The surface this nanobody covered on mannose-6-phosphate isomerase from Halobacteria was made almost entirely of β-strands. It was rich in acidic side chains, mostly glutamates, with a couple of arginines and several hydrophobic residues among them.

The target sequence was: MGTSDPDGAEPTLETSFGERFVLDETDGESLRIETTLDPGVRRPLHSHPKQDERFLVHEGRLGLAVGSEEFVLEPGEEEGVAAGTPHTFWNASDGVLRMTTEHLPALRFADFLRAMVALDREDGLDADGMPANPLVGAALLHEYRDEMRPADIPAPVRRVVVPVLATVGNAFGYGVPDGSRSDADGVASSTSR

The starting nanobody was: QVQLQESGGGLVQAGGSLRLSCTTSGFLSGLAAMSWFRQAPGEEREFVGAIRLFSGSTDYADSVKGRFTISRDNAKNTFYLQMNSLKTEDTAVYYCAASTTSRDFSVGYVDYWGQGTQVTVSS

Computed backbone of the complex, before any changes:
Amino acid sequence: MGTSDPDGAEPTLETSFGERFVLDETDGESLRIETTLDPGVRRPLHSHPKQDERFLVHEGRLGLAVGSEEFVLEPGEEEGVAAGTPHTFWNASDGVLRMTTEHLPALRFADFLRAMVALDREDGLDADGMPANPLVGAALLHEYRDEMRPADIPAPVRRVVVPVLATVGNAFGYGVPDGSRSDADGVASSTSR
Amino acid sequence: QVQLQESGGGLVQAGGSLRLSCTTSGFLSGLAAMSWFRQAPGEEREFVGAIRLFSGSTDYADSVKGRFTISRDNAKNTFYLQMNSLKTEDTAVYYCAASTTSRDFSVGYVDYWGQGTQVTVSS
């Protein structure tokens, strides 16, 4: 990892869903992500339970729905989303959307993204971008419960079923990918220590 | 809850300078911009200028452009409005404001207001 080296920028993480991320962890307090979304890309409703998120648009137009409000950010515009606030966003332009996002505090969100990219490279995600194996999905959601909460999981399932499935999955080796992965394949880590 | 507290208002002669401060208490959670507004008696609040919290870029109303400068203390939680070449028409109550968006600086997009500080420019 070359996050403290000017020439050691993180490699580009790329998903099969038209997303590209360059992670900047050099601040130590926050995670900055240079994010590029192809036309038609949409993130489902989610929240970051313990992270504030900020958006700064560089190119294209960002559609953003926060609570009951829906609006569009043009280049140079910024928006903040407080921790725990459900939101969705999408590329609202015909071309590429380029933006910088910030997660504050950083927590382990970088490792979550690396884990998702690693799963995607192994064809481990379904068409909606969720782990196809429910034991892997439970392990991921439980491990990163402070960083990511998908809105489509009911609270009783999230509070009871997910932890149980995560325990079972880890016991049978379906846990979250380890952060010691090779950099050639877009390493994902939930326990990089 | 963000709480905003202005200071530095007062009486100044035309052509003079004054520096307003806005100190925030609490966390700057979910905010995208800090801005200054002013209101003369009988008038609606009008935008003076803003600083975007992520990029640091600034915008100003035409009536103050070139005379007023917004800046942020690197130690955080304090924002300034430097007012130079003051005119009698700058007399107003000045308000610090915070918003979750920088896409529109209209009064309706302000999420938090300070209590205001009086600036009086005498001829």
């Amino acid at each position: 990892m070359g996050t403290s080296d000017p020439d050691g920028a993180e490699p580009t993480l790329e998903t099969s869903f038209g997303e590209r991320f360059v992670l900047d962890e050099t601040d130590g307090e926050s995670l900055r992500i240079e994010t590029t979304l192809d036309p038609g890309v949409r993130r489902p409703l989610h929240s970051h339970p313990k992270q504030d998120e900020r958006f700064l648009v560089h190119e294209g137009r960002l559609g953003l729905a926060v609570g009951s409000e829906e609006f569009v950010l043009e280049p140079g515009e910024e928006e903040g989303v407080a921790a725990g606030t459900p939101h969705t966003f999408w590329n609202a332009s015909d071309g590429v959307l380029r933006m910088t996002t910030e997660h504050l505090p950083a927590l382990r969100f970088a490792d979550f993204l690396r884990a998702m990219v690693a799963l995607d490279r192994e064809d481990g995600l379904d068409a909606d971008g969720m782990p196809a194996n429910p034991l892997v999905g439970a392990a991921l959601l439980h491990e990163y419960r402070d960083e990511m909460r998908p809105a489509d999981i009911p609270a009783p399932v999230r509070r009871v079923v997910v932890p149980v499935l995560a325990t079972v999955g880890n016991a049978f080796g379906y846990g979250v990918p380890d952060g010691s992965r090779s950099d050639a394949d877009g390493v994902a880590s939930s326990t990089s220590r | 809850q963000v709480q905003l507290q202005e200071s530095g208002g007062g009486l100044v002669q035309a052509g003079g300078s004054l520096r307003l401060s806005c100190t925030t208490s609490g966390f700057l959670s979910g905010l995208a911009a800090m801005s200054w507004f002013r209101q003369a008696p009988g008038e609606e609040r009008e935008f003076v200028g803003a600083i975007r919290l992520f990029s640091g870029s600034t915008d100003y109303a035409d009536s103050v452009k070139g005379r007023f400068t917004i800046s942020r203390d690197n130690a955080k939680n304090t924002f300034y409005l430097q007012m130079n070449s003051l005119k009698t028409e700058d007399t107003a109550v000045y308000y610090c404001a915070a918003s979750t968006t920088s896409r529109d600086f209209s009064v309706g997009y302000v999420d938090y207001w300070g209590q205001g500080t009086q600036v009086t420019v005498s001829s």

Every structure and binding verdict here came from computation, and none from experiment. Residues are numbered sequentially along each chain, not by an antibody scheme.

In the starting model, all three binding loops reached the target. CDR1 lay against target D52, E78 and E79, while CDR2 covered E78 and the area around L56. CDR3 formed backbone hydrogen bonds with the strand running from target E78 to G80. Each candidate was made from the best design so far.

The first candidate was R52->Y/S55->G/T101->S. In CDR2, binder R52 had rested against target E78, and S55 had hydrogen-bonded to that glutamate while touching L56. In CDR3, binder T101 had hydrogen-bonded to target E79. The combination was a large predicted loss for binding, and the variant could not be placed reliably on the target. Removing a positive charge and a hydroxyl beside E78 may have been costly, though the three substitutions could not be judged separately.

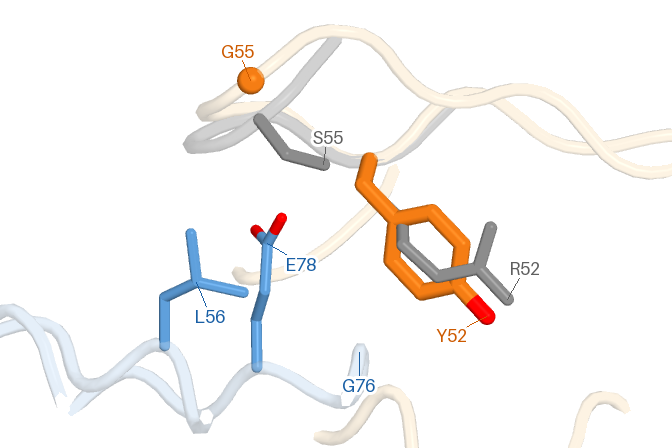
S55->G and R52->Y are overlaid on the earlier pose near target L56, G76 and E78, with old side chains gray, new ones orange and target residues blue. Dashes in these pictures mark polar contacts in a single prediction; the text follows the consensus of the predictions, so the two can differ.

Next came R52->N/T100->A/T101->H. Binder R52 and T101 had engaged target E78 and E79, and binder T100 had shared a backbone hydrogen bond with target G80. Due to these substitutions, the modelled interaction was badly undermined. No dependable pose emerged. Alanine can still make a backbone bond, so suspicion fell more naturally on the two side chains facing the glutamates.

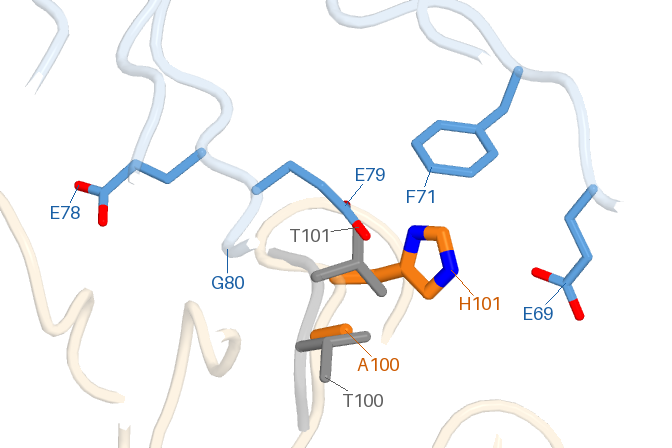
T101->H and T100->A are overlaid on the earlier pose beside target E78, E79 and G80.

S29->K/R52->K/F54->K brought in three lysines. Binder S29, in CDR1, had hydrogen-bonded to target D52, and binder R52 had touched E78. The ring of binder F54, in CDR2, had covered a broad patch including target R54, F55, L56, T100 and E102. The change was predicted to hurt binding severely, leaving the nanobody's position uncertain. Extra positive charge was apparently not enough on this acidic surface, perhaps because lysine replaces neither a short hydrogen bond nor a ring's packing well.

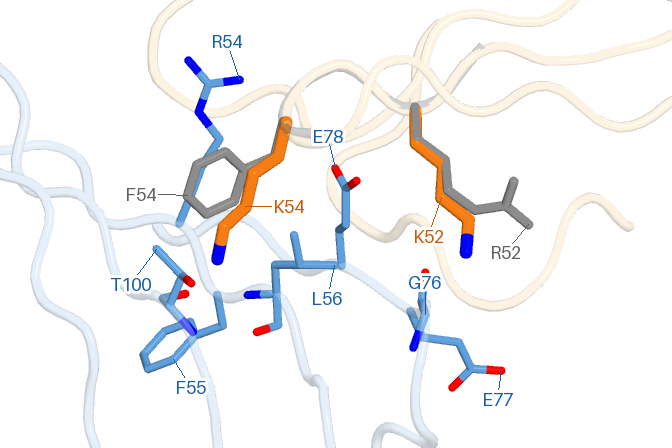
F54->K and R52->K are overlaid on the earlier pose near target R54, F55, L56 and E78.

T101->Y/S102->R altered neighbours in CDR3. Binder T101 had bonded to target E79, while binder S102 had made hydrogen bonds to the backbone of E78. Set against the starting design, this variant was a far weaker predicted binder. Its contacts could not be assigned with confidence, but two bulky side chains may have kept the loop from lying close to the target strand.

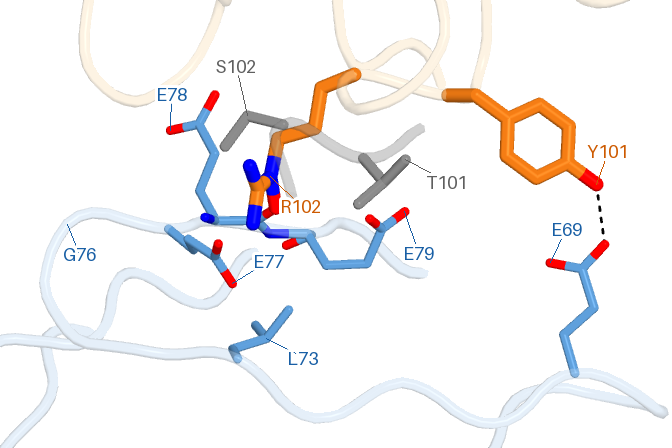
T101->Y and S102->R are shown with target L73, E77, E78 and E79.

S102->P/R103->L moved one step along the loop. Binder S102 had paired with the backbone of target E78, and R103 had lain across target F71 and L73. In the calculations, this variant greatly underperformed the starting design and found no convincing pose. Proline lacks both a backbone NH and a hydroxyl, which could have broken the pairing, although the loss of the arginine may also have mattered.

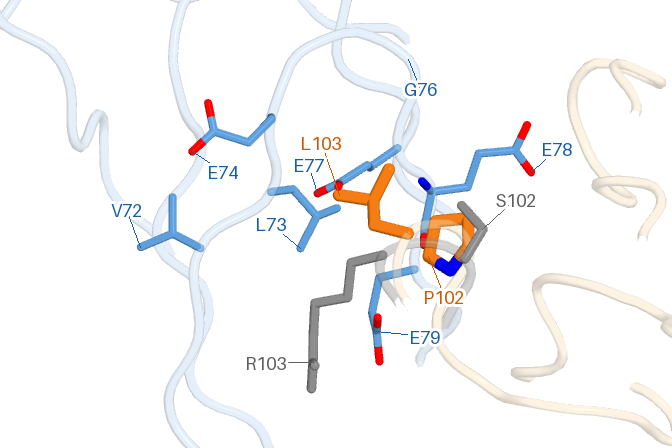
R103->L and S102->P are overlaid on the earlier pose near target L73, E77, E78 and E79.

L31->F/F54->L/T100->S put one substitution in each loop. Binder L31 had only grazed target R54, binder F54 had covered the patch around L56, and binder T100 had bonded to the backbone of G80. Together they were a predicted gain for binding, and this became the best design so far.

Binder F31 now made a backbone hydrogen bond to target R54. Binder L54 kept the backbone bond to E78 and touched a smaller patch of target R54, L56, T100 and E102, while S100 preserved the bond to G80. Nearby, binder L53 gained a backbone bond to E78, and S29 settled against target D52 and L104. The loops seemed to have seated better, though no single substitution could take the credit.

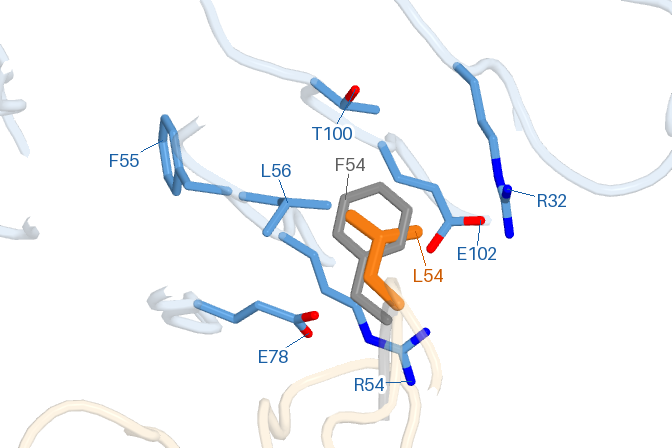
F54->L is shown among target R32, R54, L56, E78, T100 and E102.

On that new background came L53->H/S102->N/Y109->K. Binder L53 and S102 had both hydrogen-bonded to target E78, whereas Y109, in CDR3, had only brushed target E69. Due to this trio, the predicted interaction was severely undermined, and no trustworthy arrangement remained. Disturbing both loops that held E78 was one plausible cause.

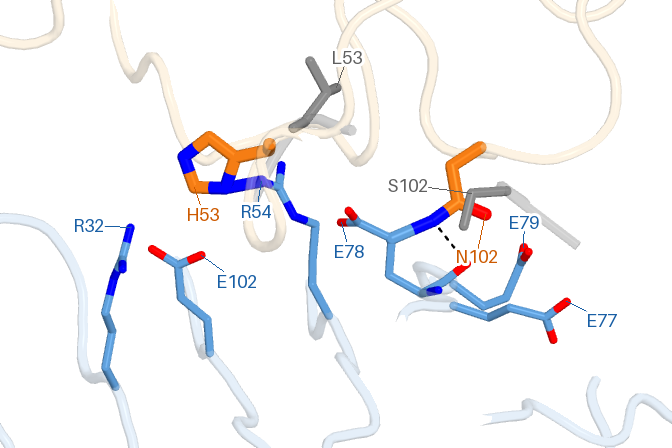
S102->N and L53->H are shown with target R54, E77, E78 and E79.

S29->G/S102->K replaced two binder serines. S29 had hydrogen-bonded to target D52 and touched L104, and S102 had held the backbone of target E78. The change hurt computed binding greatly, with no clear pose to inspect. Both hydroxyls were gone, and a long lysine may have fitted poorly where the two backbones met.

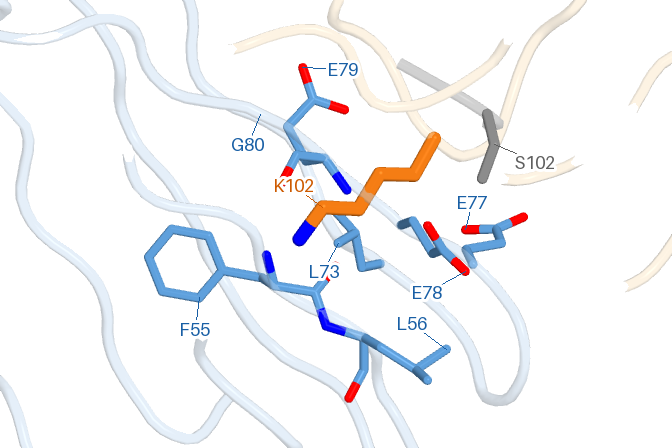
S102->K is overlaid on the earlier pose beside target E77, E78, E79 and G80.

G30->P was a single substitution in CDR1, where the glycine had made only glancing contact with target D52, G80 and V81. Set against the best design so far, the variant was a stronger predicted binder, and it was carried forward. The proline packed against target D52 and A82. Its ring probably supplied surface that glycine lacked, and it may also have stiffened the loop in a useful shape.

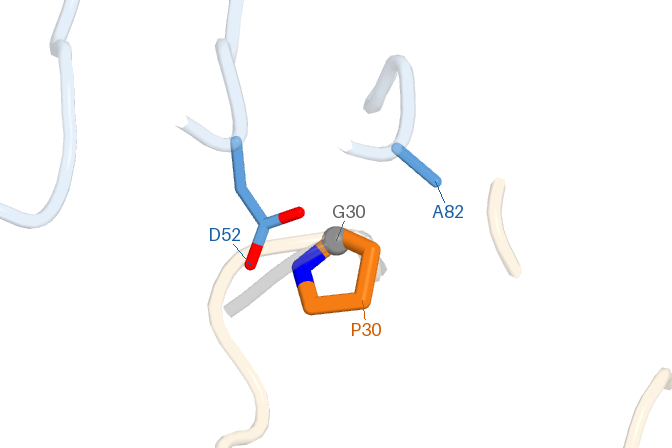
G30->P is shown with target D52 and A82.

L54->I exchanged one isomer for another in CDR2. In the proline-bearing design, the leucine had touched target R32, R54, L56, T100 and E102, with a backbone bond to E78. The variant's predicted binding roughly paralleled that of the best design so far, so leucine stayed. Isoleucine kept the backbone bond and the contacts with target R54, L56 and E102, trading R32 and T100 for F55 and E78. The patch appeared to accept either hydrophobic shape.

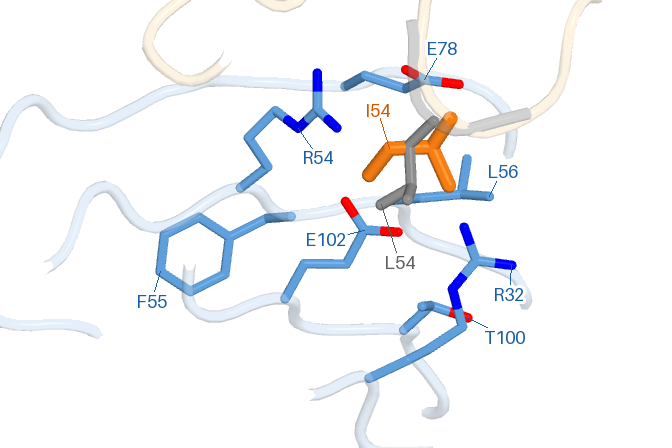
L54->I is shown among target R32, R54, F55, L56, E78, T100 and E102.

A32->R/S100->R/R103->I added two arginines and removed one. Binder A32, in CDR1, had sat against target E78 and E79, and S100 had bonded to G80. By now binder R103 formed a salt bridge with target E79 as well as touching F71, L73 and E77. The set was a heavy loss for modelled binding and gave no reliable pose. The new arginines may have crowded places suited to small residues, while isoleucine could not have kept the salt bridge.

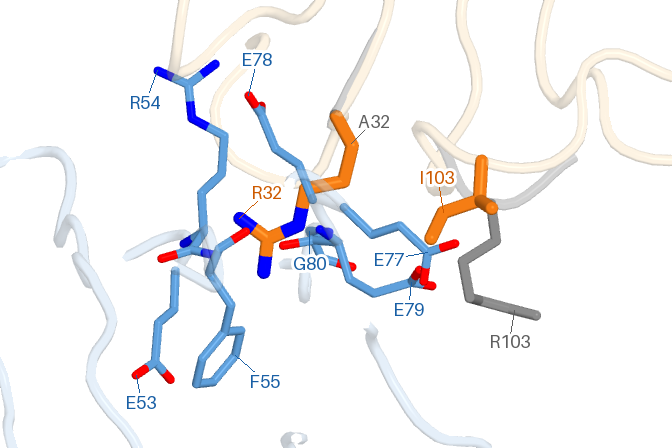
R103->I and A32->R are overlaid on the earlier pose near target R54, E78, E79 and G80.

In S55->F/T101->H/S102->K, three small hydroxyl-bearing binder residues grew larger. S55 had touched target L56 and bonded to E78, T101 had bonded to E79, and S102 had paired with the E78 backbone. Due to these substitutions, the interaction was expected to be much weaker. The new contacts were unresolved, but lost hydrogen bonds and added bulk along one short strand offered a likely explanation.

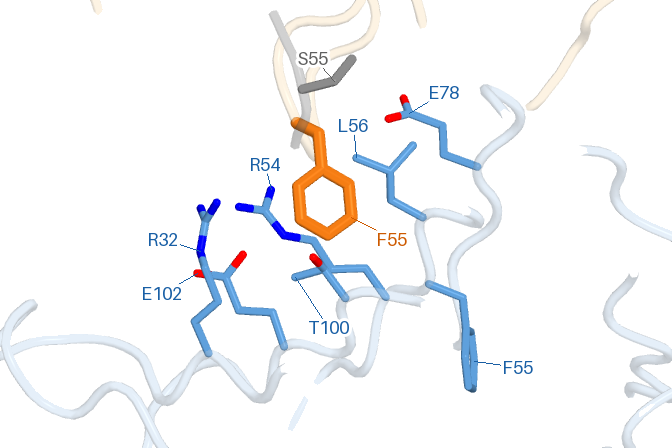
S55->F is shown with target R54, L56, E78 and T100.

S55->R/T101->N revisited two of those binder positions, which had hydrogen-bonded to target E78 and E79 respectively. The change was predicted to hurt binding sharply, and the complex had no well-defined geometry. Arginine can pair with glutamate in principle, but it may have been too long for a place where serine already reached. The asparagine could equally have contributed.

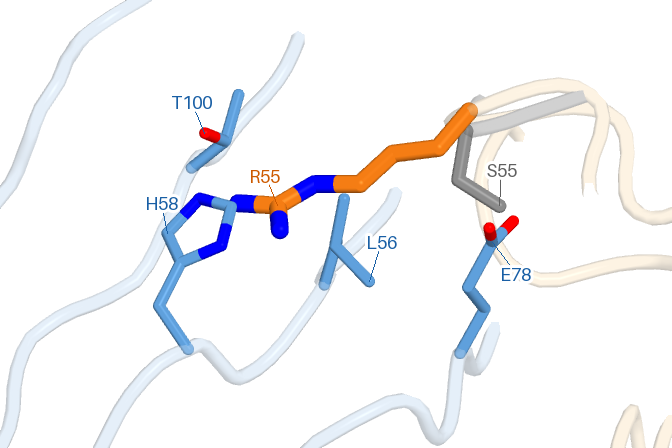
S55->R is overlaid on the earlier pose near target L56, H58, E78 and T100.

L54->D changed only the binder leucine that had lain on target R32, R54, L56, T100 and E102. Compared with the best design so far, this variant was a far weaker predicted binder, with no credible pose. Despite the two target arginines nearby, aspartate probably sacrificed hydrophobic packing and brought a negative charge close to target E78 and E102. That reading also fitted the tolerance for isoleucine and the poor showing of the candidate with lysine here.

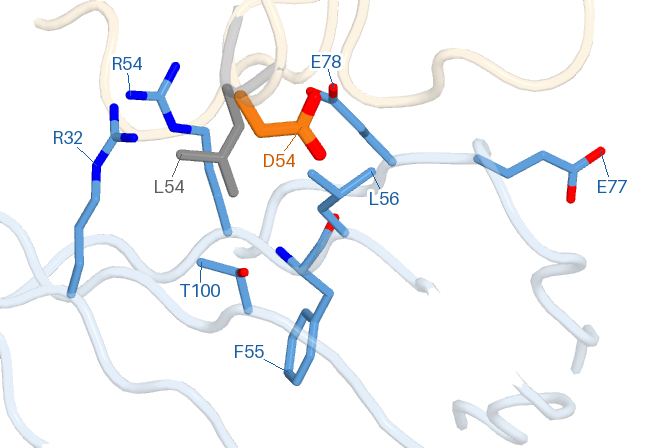
L54->D is overlaid on the earlier pose among target R32, R54, L56 and E78.

S102->T/D104->S returned to CDR3. Binder S102 had hydrogen-bonded to the backbone of target E78, while binder D104 had made no lasting contact. The variant's computed binding outperformed the best design so far, and both substitutions were kept.

Binder T102 retained the serine's hydrogen bonds and added packing against E78, plausibly through its extra methyl group. Unlike the arginine, proline, asparagine and lysine tried here, it preserved a short side chain with a hydroxyl. Binder S104 still had no steady partner, but removing a negative charge near an acidic surface may have helped too.

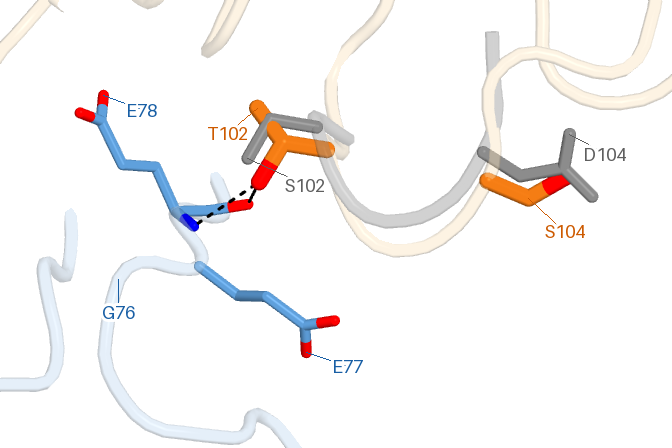
S102->T and D104->S are shown with target G76, E77 and E78.

P30->R/R52->Q replaced the binder proline that had rested on target D52 and A82 and the binder arginine that had leaned on E78. The pair was a predicted loss for binding, though milder than the earlier ones, and was not kept. R30 and Q52 touched the same target residues as their predecessors, while binder T102 lost its packing against E78. These contacts explained little, and the loss of proline's rigidity or of the charge beside E78 remained only possibilities.

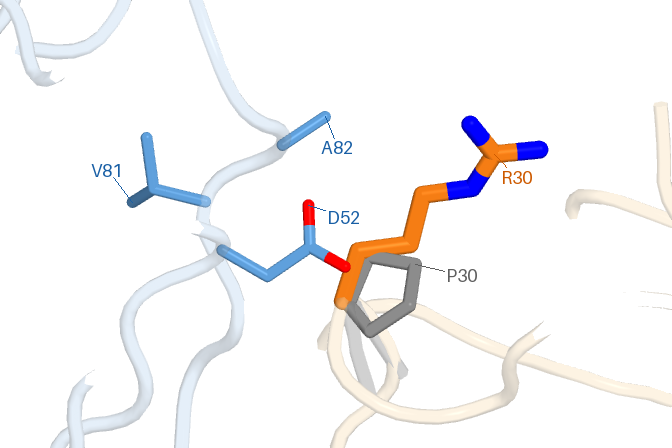
P30->R is shown with target D52, V81 and A82.

The best design overall therefore carried G30->P/L31->F/F54->L/T100->S/S102->T/D104->S. It was predicted to bind far better than the starting nanobody, with a confidently modelled interface.

Its sequence was: QVQLQESGGGLVQAGGSLRLSCTTSGFLSPFAAMSWFRQAPGEEREFVGAIRLLSGSTDYADSVKGRFTISRDNAKNTFYLQMNSLKTEDTAVYYCAASSTTRSFSVGYVDYWGQGTQVTVSS

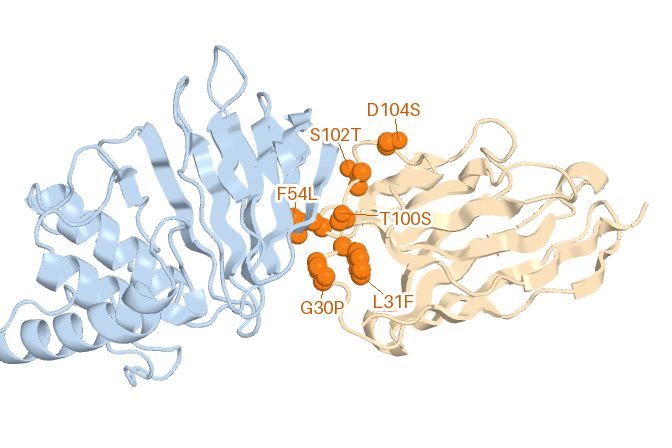
The whole final complex is shown with the target in pale blue, the binder in pale orange and the side chains that differ from the start as orange spheres.

The predictions favored a binder that held the target strand from E78 to G80 closely. In CDR3, that meant small hydroxyl-bearing residues at binder positions 100 to 102, best seen as serine, threonine and threonine, followed by R103 to cover target F71 and L73 and pair with E79. In CDR2, it meant leucine or isoleucine at position 54 against target R54 and L56, with binder R52, L53 and S55 gathered around E78. In CDR1, the preferred arrangement had S29 bonding to target D52, proline at 30, a backbone bond from F31 to target R54, and a small A32.

The clearest thing to avoid was aspartate at binder position 54. Candidates with bulky or charged replacements at 32, 55 or 100 to 102, or without R52, also fared poorly, although those substitutions always came in combination. Acidic as this target was, no candidate that introduced lysine or arginine improved predicted binding. The models instead favored keeping the existing hydrogen bonds and adding compact packing around them.